The site on this bacterial HicB family protein posed a mixed chemical problem. Acidic side chains lay across its loops, strands and helices, interspersed with a few basic and hydrophobic ones, so an antibody Fv had to cover the nonpolar surface while supplying partners for the charged and polar groups it buried.

Target sequence: MDNFIEYKGYIGSVEFSEEDALYYGKVQGIRSLISYEGSTAKELVADFHGAVDDYLSSCEEKGILR

Starting Fv: VH: QITLKESGPTLVKPTQTLTLTCSFSGFSSLNARNFIGWIRQPPGKALEWLALITHDDSEYHTTSLKTRLTISKDTSKNQVVLTMTNMDPVDTATYYCARLKALGRRTKYGLDIWGQGTTVTVSS VL: ELVLTQPPSVSAAPGQKVTISCSGSSSKVGDYAVSWYQQLPGTAPKLLIYDNNKRPSGIPDRFSGSKSGTSATLGITGLQTGDEADYYCGTLYLDLPVWVFGGGTELTVL

Predicted structure:
């Protein structure tokens, strides 16, 4: 991976955790703390998509700007 | 083995600035899975969160104390520093640093490692 | 704005079961993971339960957690005198990340 992924206009970091033996990241460019993880690249991307979708749903429910 | 240890003065006078240091070991750097926060506990009272610093130097403070608190890190020394200005006797408490760890998918964080705490008395 | 409410105290006899509630003031608490902390007298808090119902290594299975809606529950079965402690719930509020603790519950084992 080239240290970032994108979904619905959001950029996310990609790192590896030696301590936890998994890939992880954080959505960048937003105030909220939105993180994700996966044991494989495929699982990481799926979790990132879910995290972004959850964030967007939360924004709609609260009427908060994305 | 991951450890955190608080250090700093145990007695300060009213109006003085308190500086506390959290030294950590057993992980080489902060990252998006490992943040350091500060919590205090006045004698016989509940835990109160104070501040959190992230790997990218974002600082988050409890609203009631944000004008008095500064949190910073020194990556080369594996230290996080809390500064609290204008100390008052009501600030007498045990101060803890703790690691805020990502413990599950989709932003599941918890305070998994705590220091032993340092008791700070604010008195003339 | 997020407040976590716990009963100030609970008590039960050795060998019994006790539950400690943690009620959120916002419907959004249902989206956040709750963790529980045990503070034995004179010691630092220790992580007891994370992600609502998961135990770190070394925590016996007589400690359990659950969450329904905006309310979380810590359960302790087979009470021992060594379980006498203060228990706190906590969560990370994500929108402007701040940590929130409940007010704590003093468990007495009679």

Binder residues are labelled heavy or light and numbered sequentially along each chain. All structures and binding outcomes here were computed, and none was tested by experiment.

## Design 1: heavy 60 and light 97

The variant with heavy Y to W at position 60 and light P to N at position 97 was predicted to gain affinity over the start. Heavy Y60 had only grazed target R31, whereas the larger tryptophan rested against target L33. Light P97 had also leaned on that leucine, but the asparagine made no lasting contact. The new hydrophobic packing may have outweighed the loss, though neither swap was tested alone. Both were carried forward.

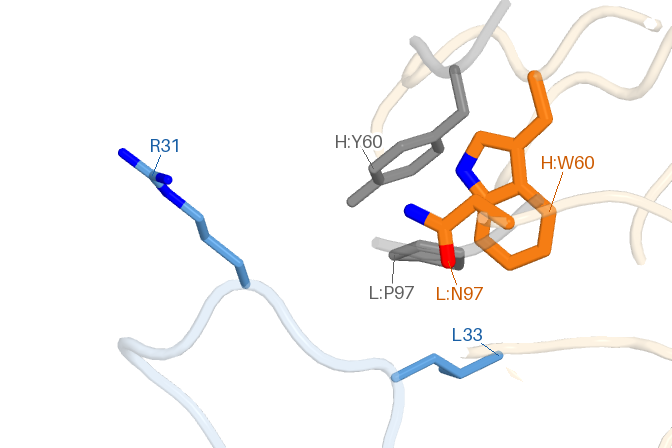
Light P97N and heavy Y60W near target R31 and L33, with old side chains gray, new ones orange and target residues blue. Dashes in these pictures mark polar contacts in a single prediction; some don't hold up in repeat predictions, and the text doesn't count them.

## Design 2: heavy 32 and 33

With heavy A to V at position 32 and R to K at position 33, the binder was expected to bind less avidly than the best design so far. Valine added target Y24 to alanine's contact with target K26, and lysine kept arginine's salt bridges to target D20 and E37. These local contacts did not explain the decline, although elsewhere heavy W60 left target L33.

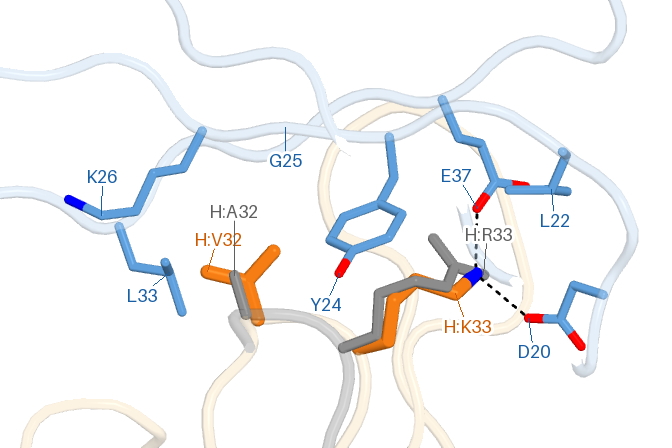
Heavy A32V and R33K among target D20, L22, Y24, K26 and E37.

## Design 3: heavy 60 and 107

Once the binder acquired heavy W to G at position 60 and T to N at position 107, the modelled complex became less stable. Both positions lost their packing against target L33. Asparagine still hydrogen-bonded to target S35, but without the backbone-to-backbone pairing that threonine had made. Either loss could have contributed.

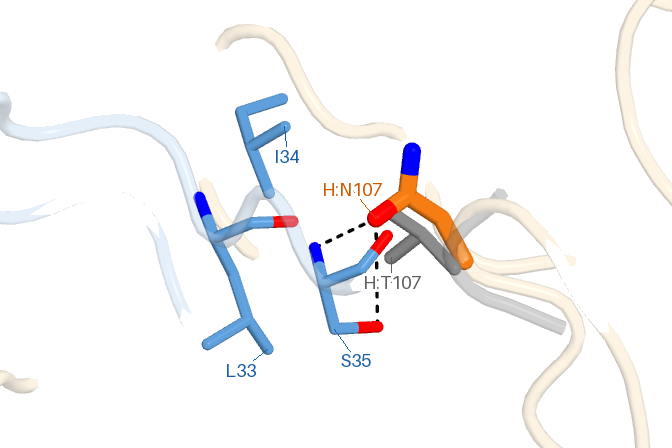
Heavy T107N beside target L33, I34 and S35.

## Design 4: heavy 55

With heavy H to E at position 55, predicted affinity increased. This CDR-H2 histidine had simply lain against target K26, while glutamate formed a salt bridge with it. Since this was the only swap, pairing with the lysine's positive charge was the likely reason. Heavy E55 was carried forward.

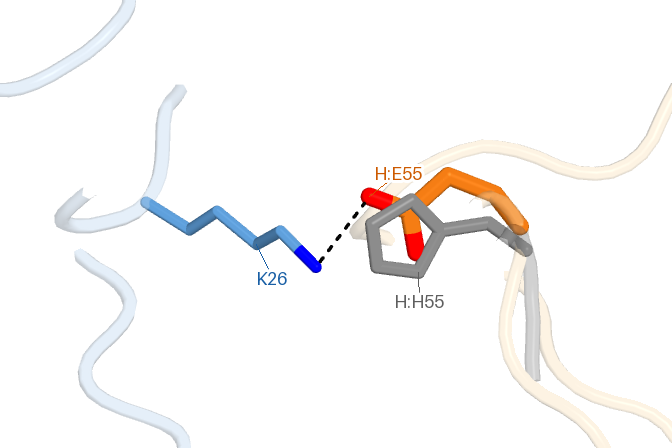
Heavy H55E beside target K26.

## Design 5: heavy 107 and 109

Heavy T to H at position 107 with Y to S at position 109 was computed to be strongly unfavorable. Both original CDR-H3 residues had covered target L33 and hydrogen-bonded to target S35. Histidine merely brushed the leucine, and serine, probably too short to substitute for tyrosine, held no contact. Heavy R106 also lost its salt bridge to target D47.

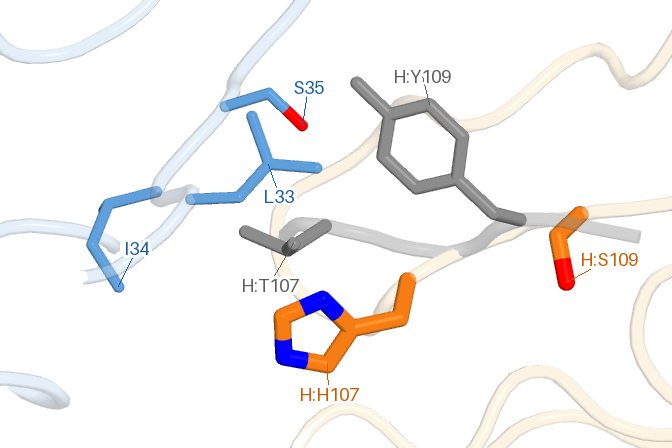
Heavy T107H and Y109S with target L33, I34 and S35.

## Design 6: light 31

The variant with light D to G at position 31 was predicted to keep about the affinity of the best design so far. Neither residue at this CDR-L1 position engaged the target consistently, which fitted the neutral result. The swap was not adopted here.

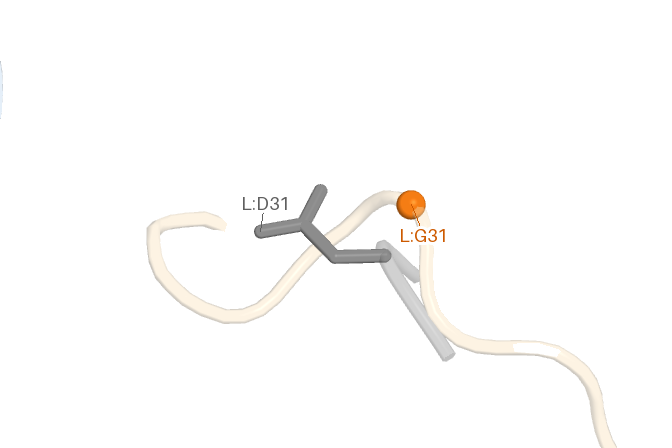
Light D31G, with no target residue near enough to draw.

## Design 7: heavy 109 and light 95

A binder with heavy Y to I at position 109 and light D to E at position 95 was expected to bind far less avidly. Isoleucine, lacking both ring and hydroxyl, gave up tyrosine's contacts with target L33 and S35. Glutamate preserved aspartate's charge but not its salt bridge to target K62. The binder also shifted on the target, and the two effects could not be separated.

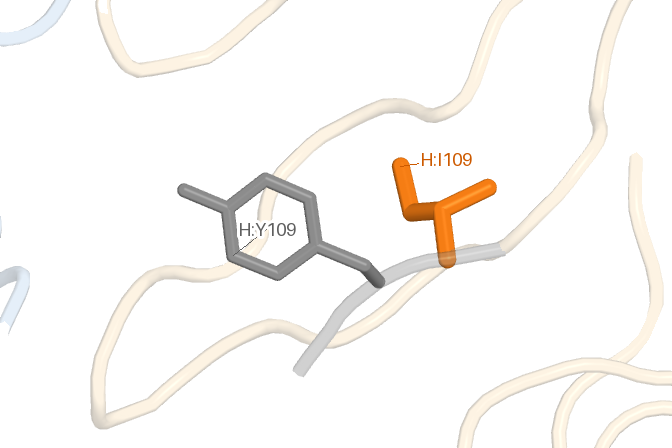
Heavy Y109I, with the old binder overlaid on the new pose and no target residue within drawing range.

## Design 8: light 31 and 93

Given light D to G at position 31 and Y to D at position 93, the complex was predicted to be more stable. Neither position held a contact before or after. Elsewhere, heavy F35, T54 and K101 picked up target K26, L33 and E19 respectively, while heavy R106 and T107 shed some contacts. Because the glycine alone had been neutral, light D93 probably mattered, by itself or together with it, though no direct contact explained why. Both swaps were carried forward.

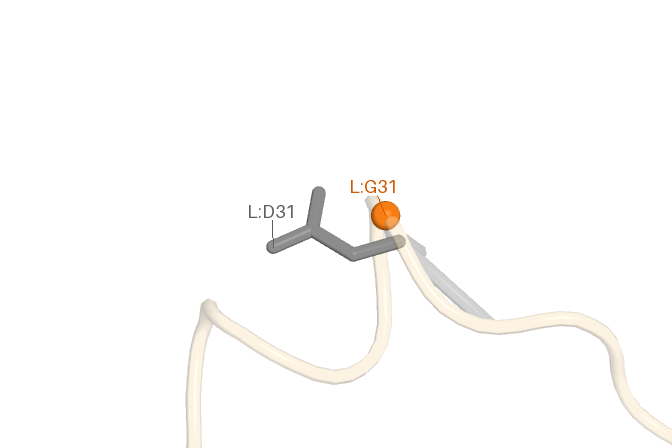
Light D31G, with no target residue close enough to show.

## Design 9: heavy 35 and light 94

After heavy F to L at position 35 and light L to R at position 94, predicted affinity fell sharply. The phenylalanine ring had touched both target K26 and L33, and the smaller leucine held neither. Light L94 had made a backbone hydrogen bond to target S32, whereas arginine only skimmed target L33, plausibly a poor neighbor for a charge.

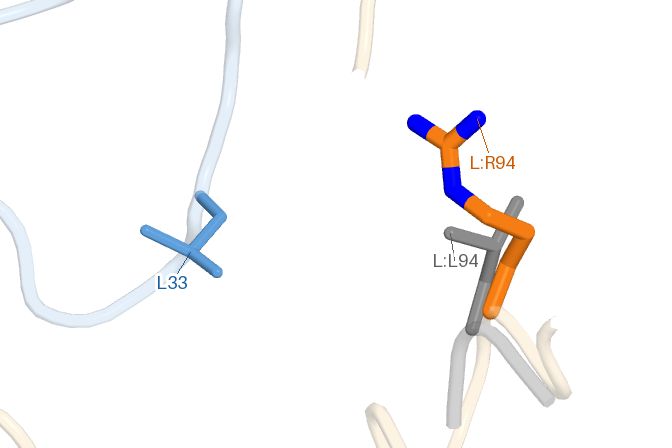
Light L94R near target L33, with the old binder overlaid on the new pose.

## Design 10: heavy 31

Heavy N to I at position 31 was modelled as highly unfavorable. This CDR-H1 asparagine had lain against target Y24 and hydrogen-bonded to it. Isoleucine scarcely reached the tyrosine, and the binder moved. The single swap suggested that a branched hydrocarbon could not replace a small polar partner here.

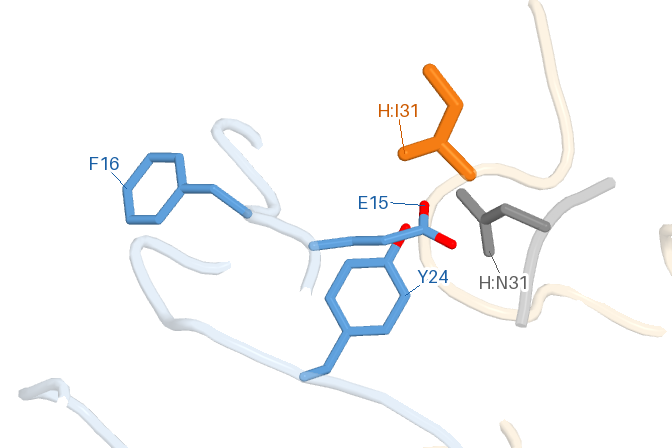
Heavy N31I with target E15, F16 and Y24.

## Design 11: heavy 27 and 31

The variant with heavy F to R at position 27 and N to S at position 31 was predicted to lose much affinity. Arginine gave up phenylalanine's marginal contact with target E19. Serine stayed against target Y24 but, like isoleucine, missed the hydrogen bond. That again pointed to the asparagine amide, although the arginine may have shared the blame.

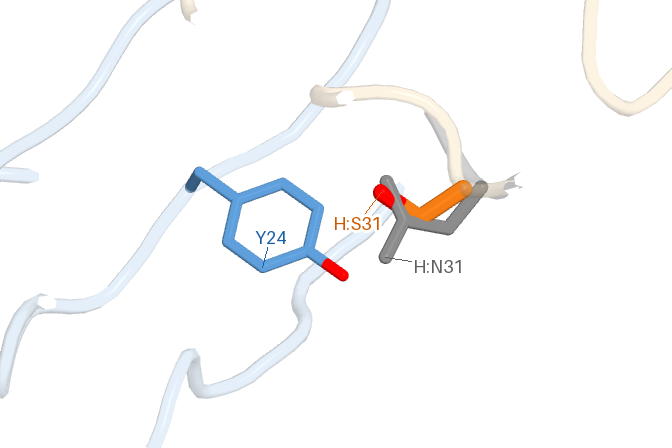
Heavy N31S beside target Y24.

## Design 12: heavy 60 and 107

With heavy W to Y at position 60 and T to G at position 107, the binder was expected to bind much less avidly. In the best design so far, the tryptophan now only grazed target R31, and tyrosine added packing and a hydrogen bond to that residue's backbone. Glycine, however, lost threonine's hold on target I34 and S35, perhaps by loosening CDR-H3, which seemed the likelier cost.

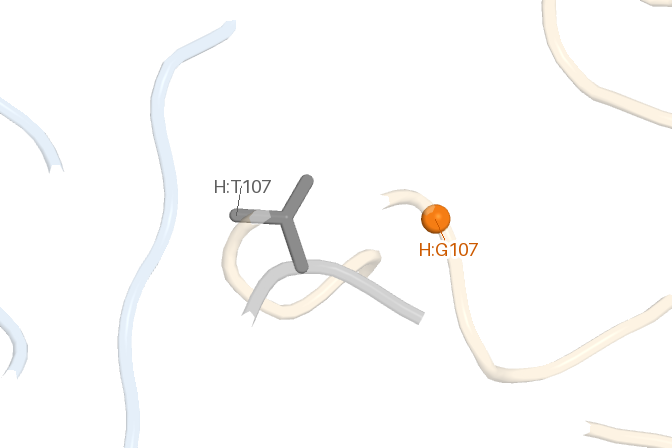
Heavy T107G, with the old binder superposed on the new pose and no target residue near enough to draw.

## Design 13: heavy 107 and 109

When the binder took on heavy T to R at position 107 and Y to T at position 109, the modelled complex became far less stable. Arginine found a salt bridge to target E37 but abandoned target I34 and S35, while the new threonine lost tyrosine's contacts with target L33. The binder repositioned, and the added charge pairing apparently could not compensate.

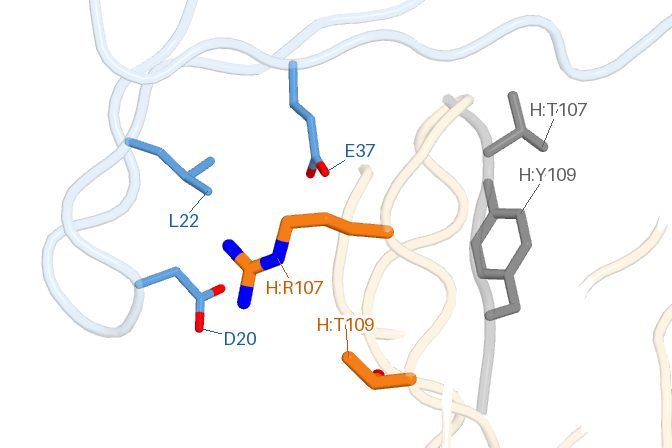
Heavy T107R and Y109T with target D20, L22 and E37, the old binder overlaid on the new pose.

## Design 14: heavy 33 and 107

With heavy R to Y at position 33 and T to L at position 107, computed affinity dropped steeply. Tyrosine hydrogen-bonded to target S17 and D20 but, being neutral, could not keep the salt bridges to target D20 and E37. Leucine lost threonine's hydrogen bonds to target S35, and the binding pose changed. Either swap could have been responsible.

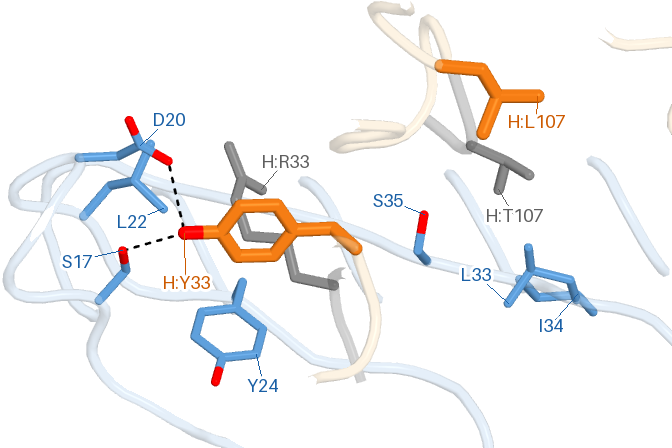
Heavy R33Y and T107L among target S17, D20, Y24, I34 and S35.

## Design 15: heavy 107 and light 94

Heavy T to G at position 107 with light L to N at position 94 was predicted to be very unfavorable. Glycine again released target I34 and S35, and asparagine did not retain leucine's backbone hydrogen bond to target S32. The original side chains may have helped hold both loops' backbones in place.

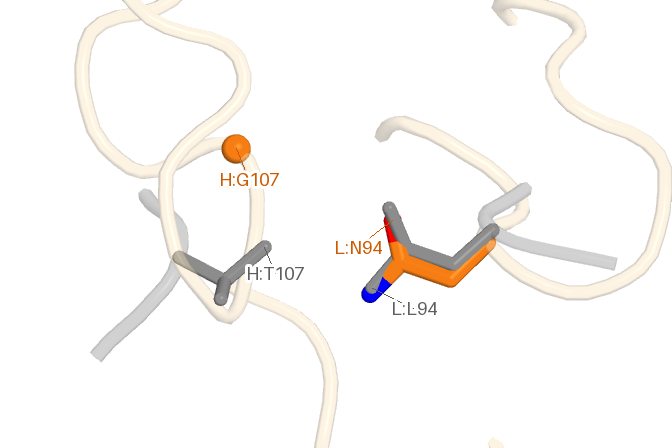
Heavy T107G and light L94N, with the old binder laid over the new pose and no target residue close enough to draw.

## The overall best and what the target wanted

Design 8 was the overall best, with far better predicted binding than the start. It carried heavy E55 and W60 and light G31, D93 and N97.

Final Fv: VH: QITLKESGPTLVKPTQTLTLTCSFSGFSSLNARNFIGWIRQPPGKALEWLALITEDDSEWHTTSLKTRLTISKDTSKNQVVLTMTNMDPVDTATYYCARLKALGRRTKYGLDIWGQGTTVTVSS VL: ELVLTQPPSVSAAPGQKVTISCSGSSSKVGGYAVSWYQQLPGTAPKLLIYDNNKRPSGIPDRFSGSKSGTSATLGITGLQTGDEADYYCGTLDLDLNVWVFGGGTELTVL

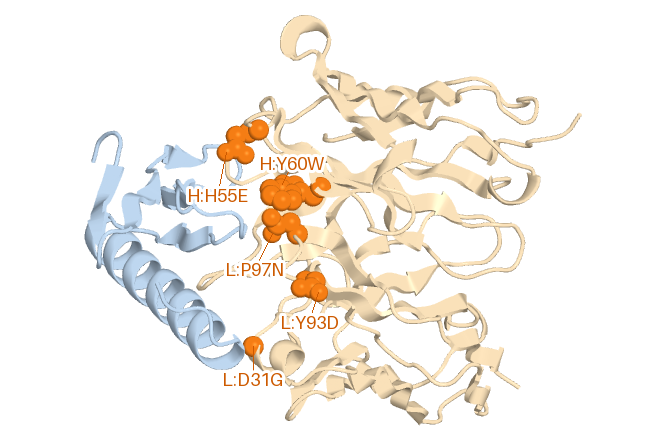
The final complex, with the target pale blue, the binder pale orange and side chains changed from the start as orange spheres.

The predictions favored a binder that fitted closely along target L33 to S35, with threonine at heavy 107 pairing with the backbone and aromatic rings at heavy 109 and 35 covering the leucine. Every design that replaced one of these fared worse, though each included a second swap. Light L94, D95 and N97 extended the hydrogen bonding along target R31 to L33.

Around that center, the models favored complementary charges. Heavy R33, R99, K101, R105 and R106 faced target E19, D20, E37, E43 and D54, while acids at heavy 55 and light 95 met target K26 and K62. Single swaps gave the clearest support for glutamate at heavy 55 and a hydrogen-bonding asparagine at heavy 31.

The predictions argued against glycine or larger side chains at heavy 107, against removing the rings at heavy 35 or 109, and against assuming that an equal charge or an extra salt bridge would make up for a lost fit.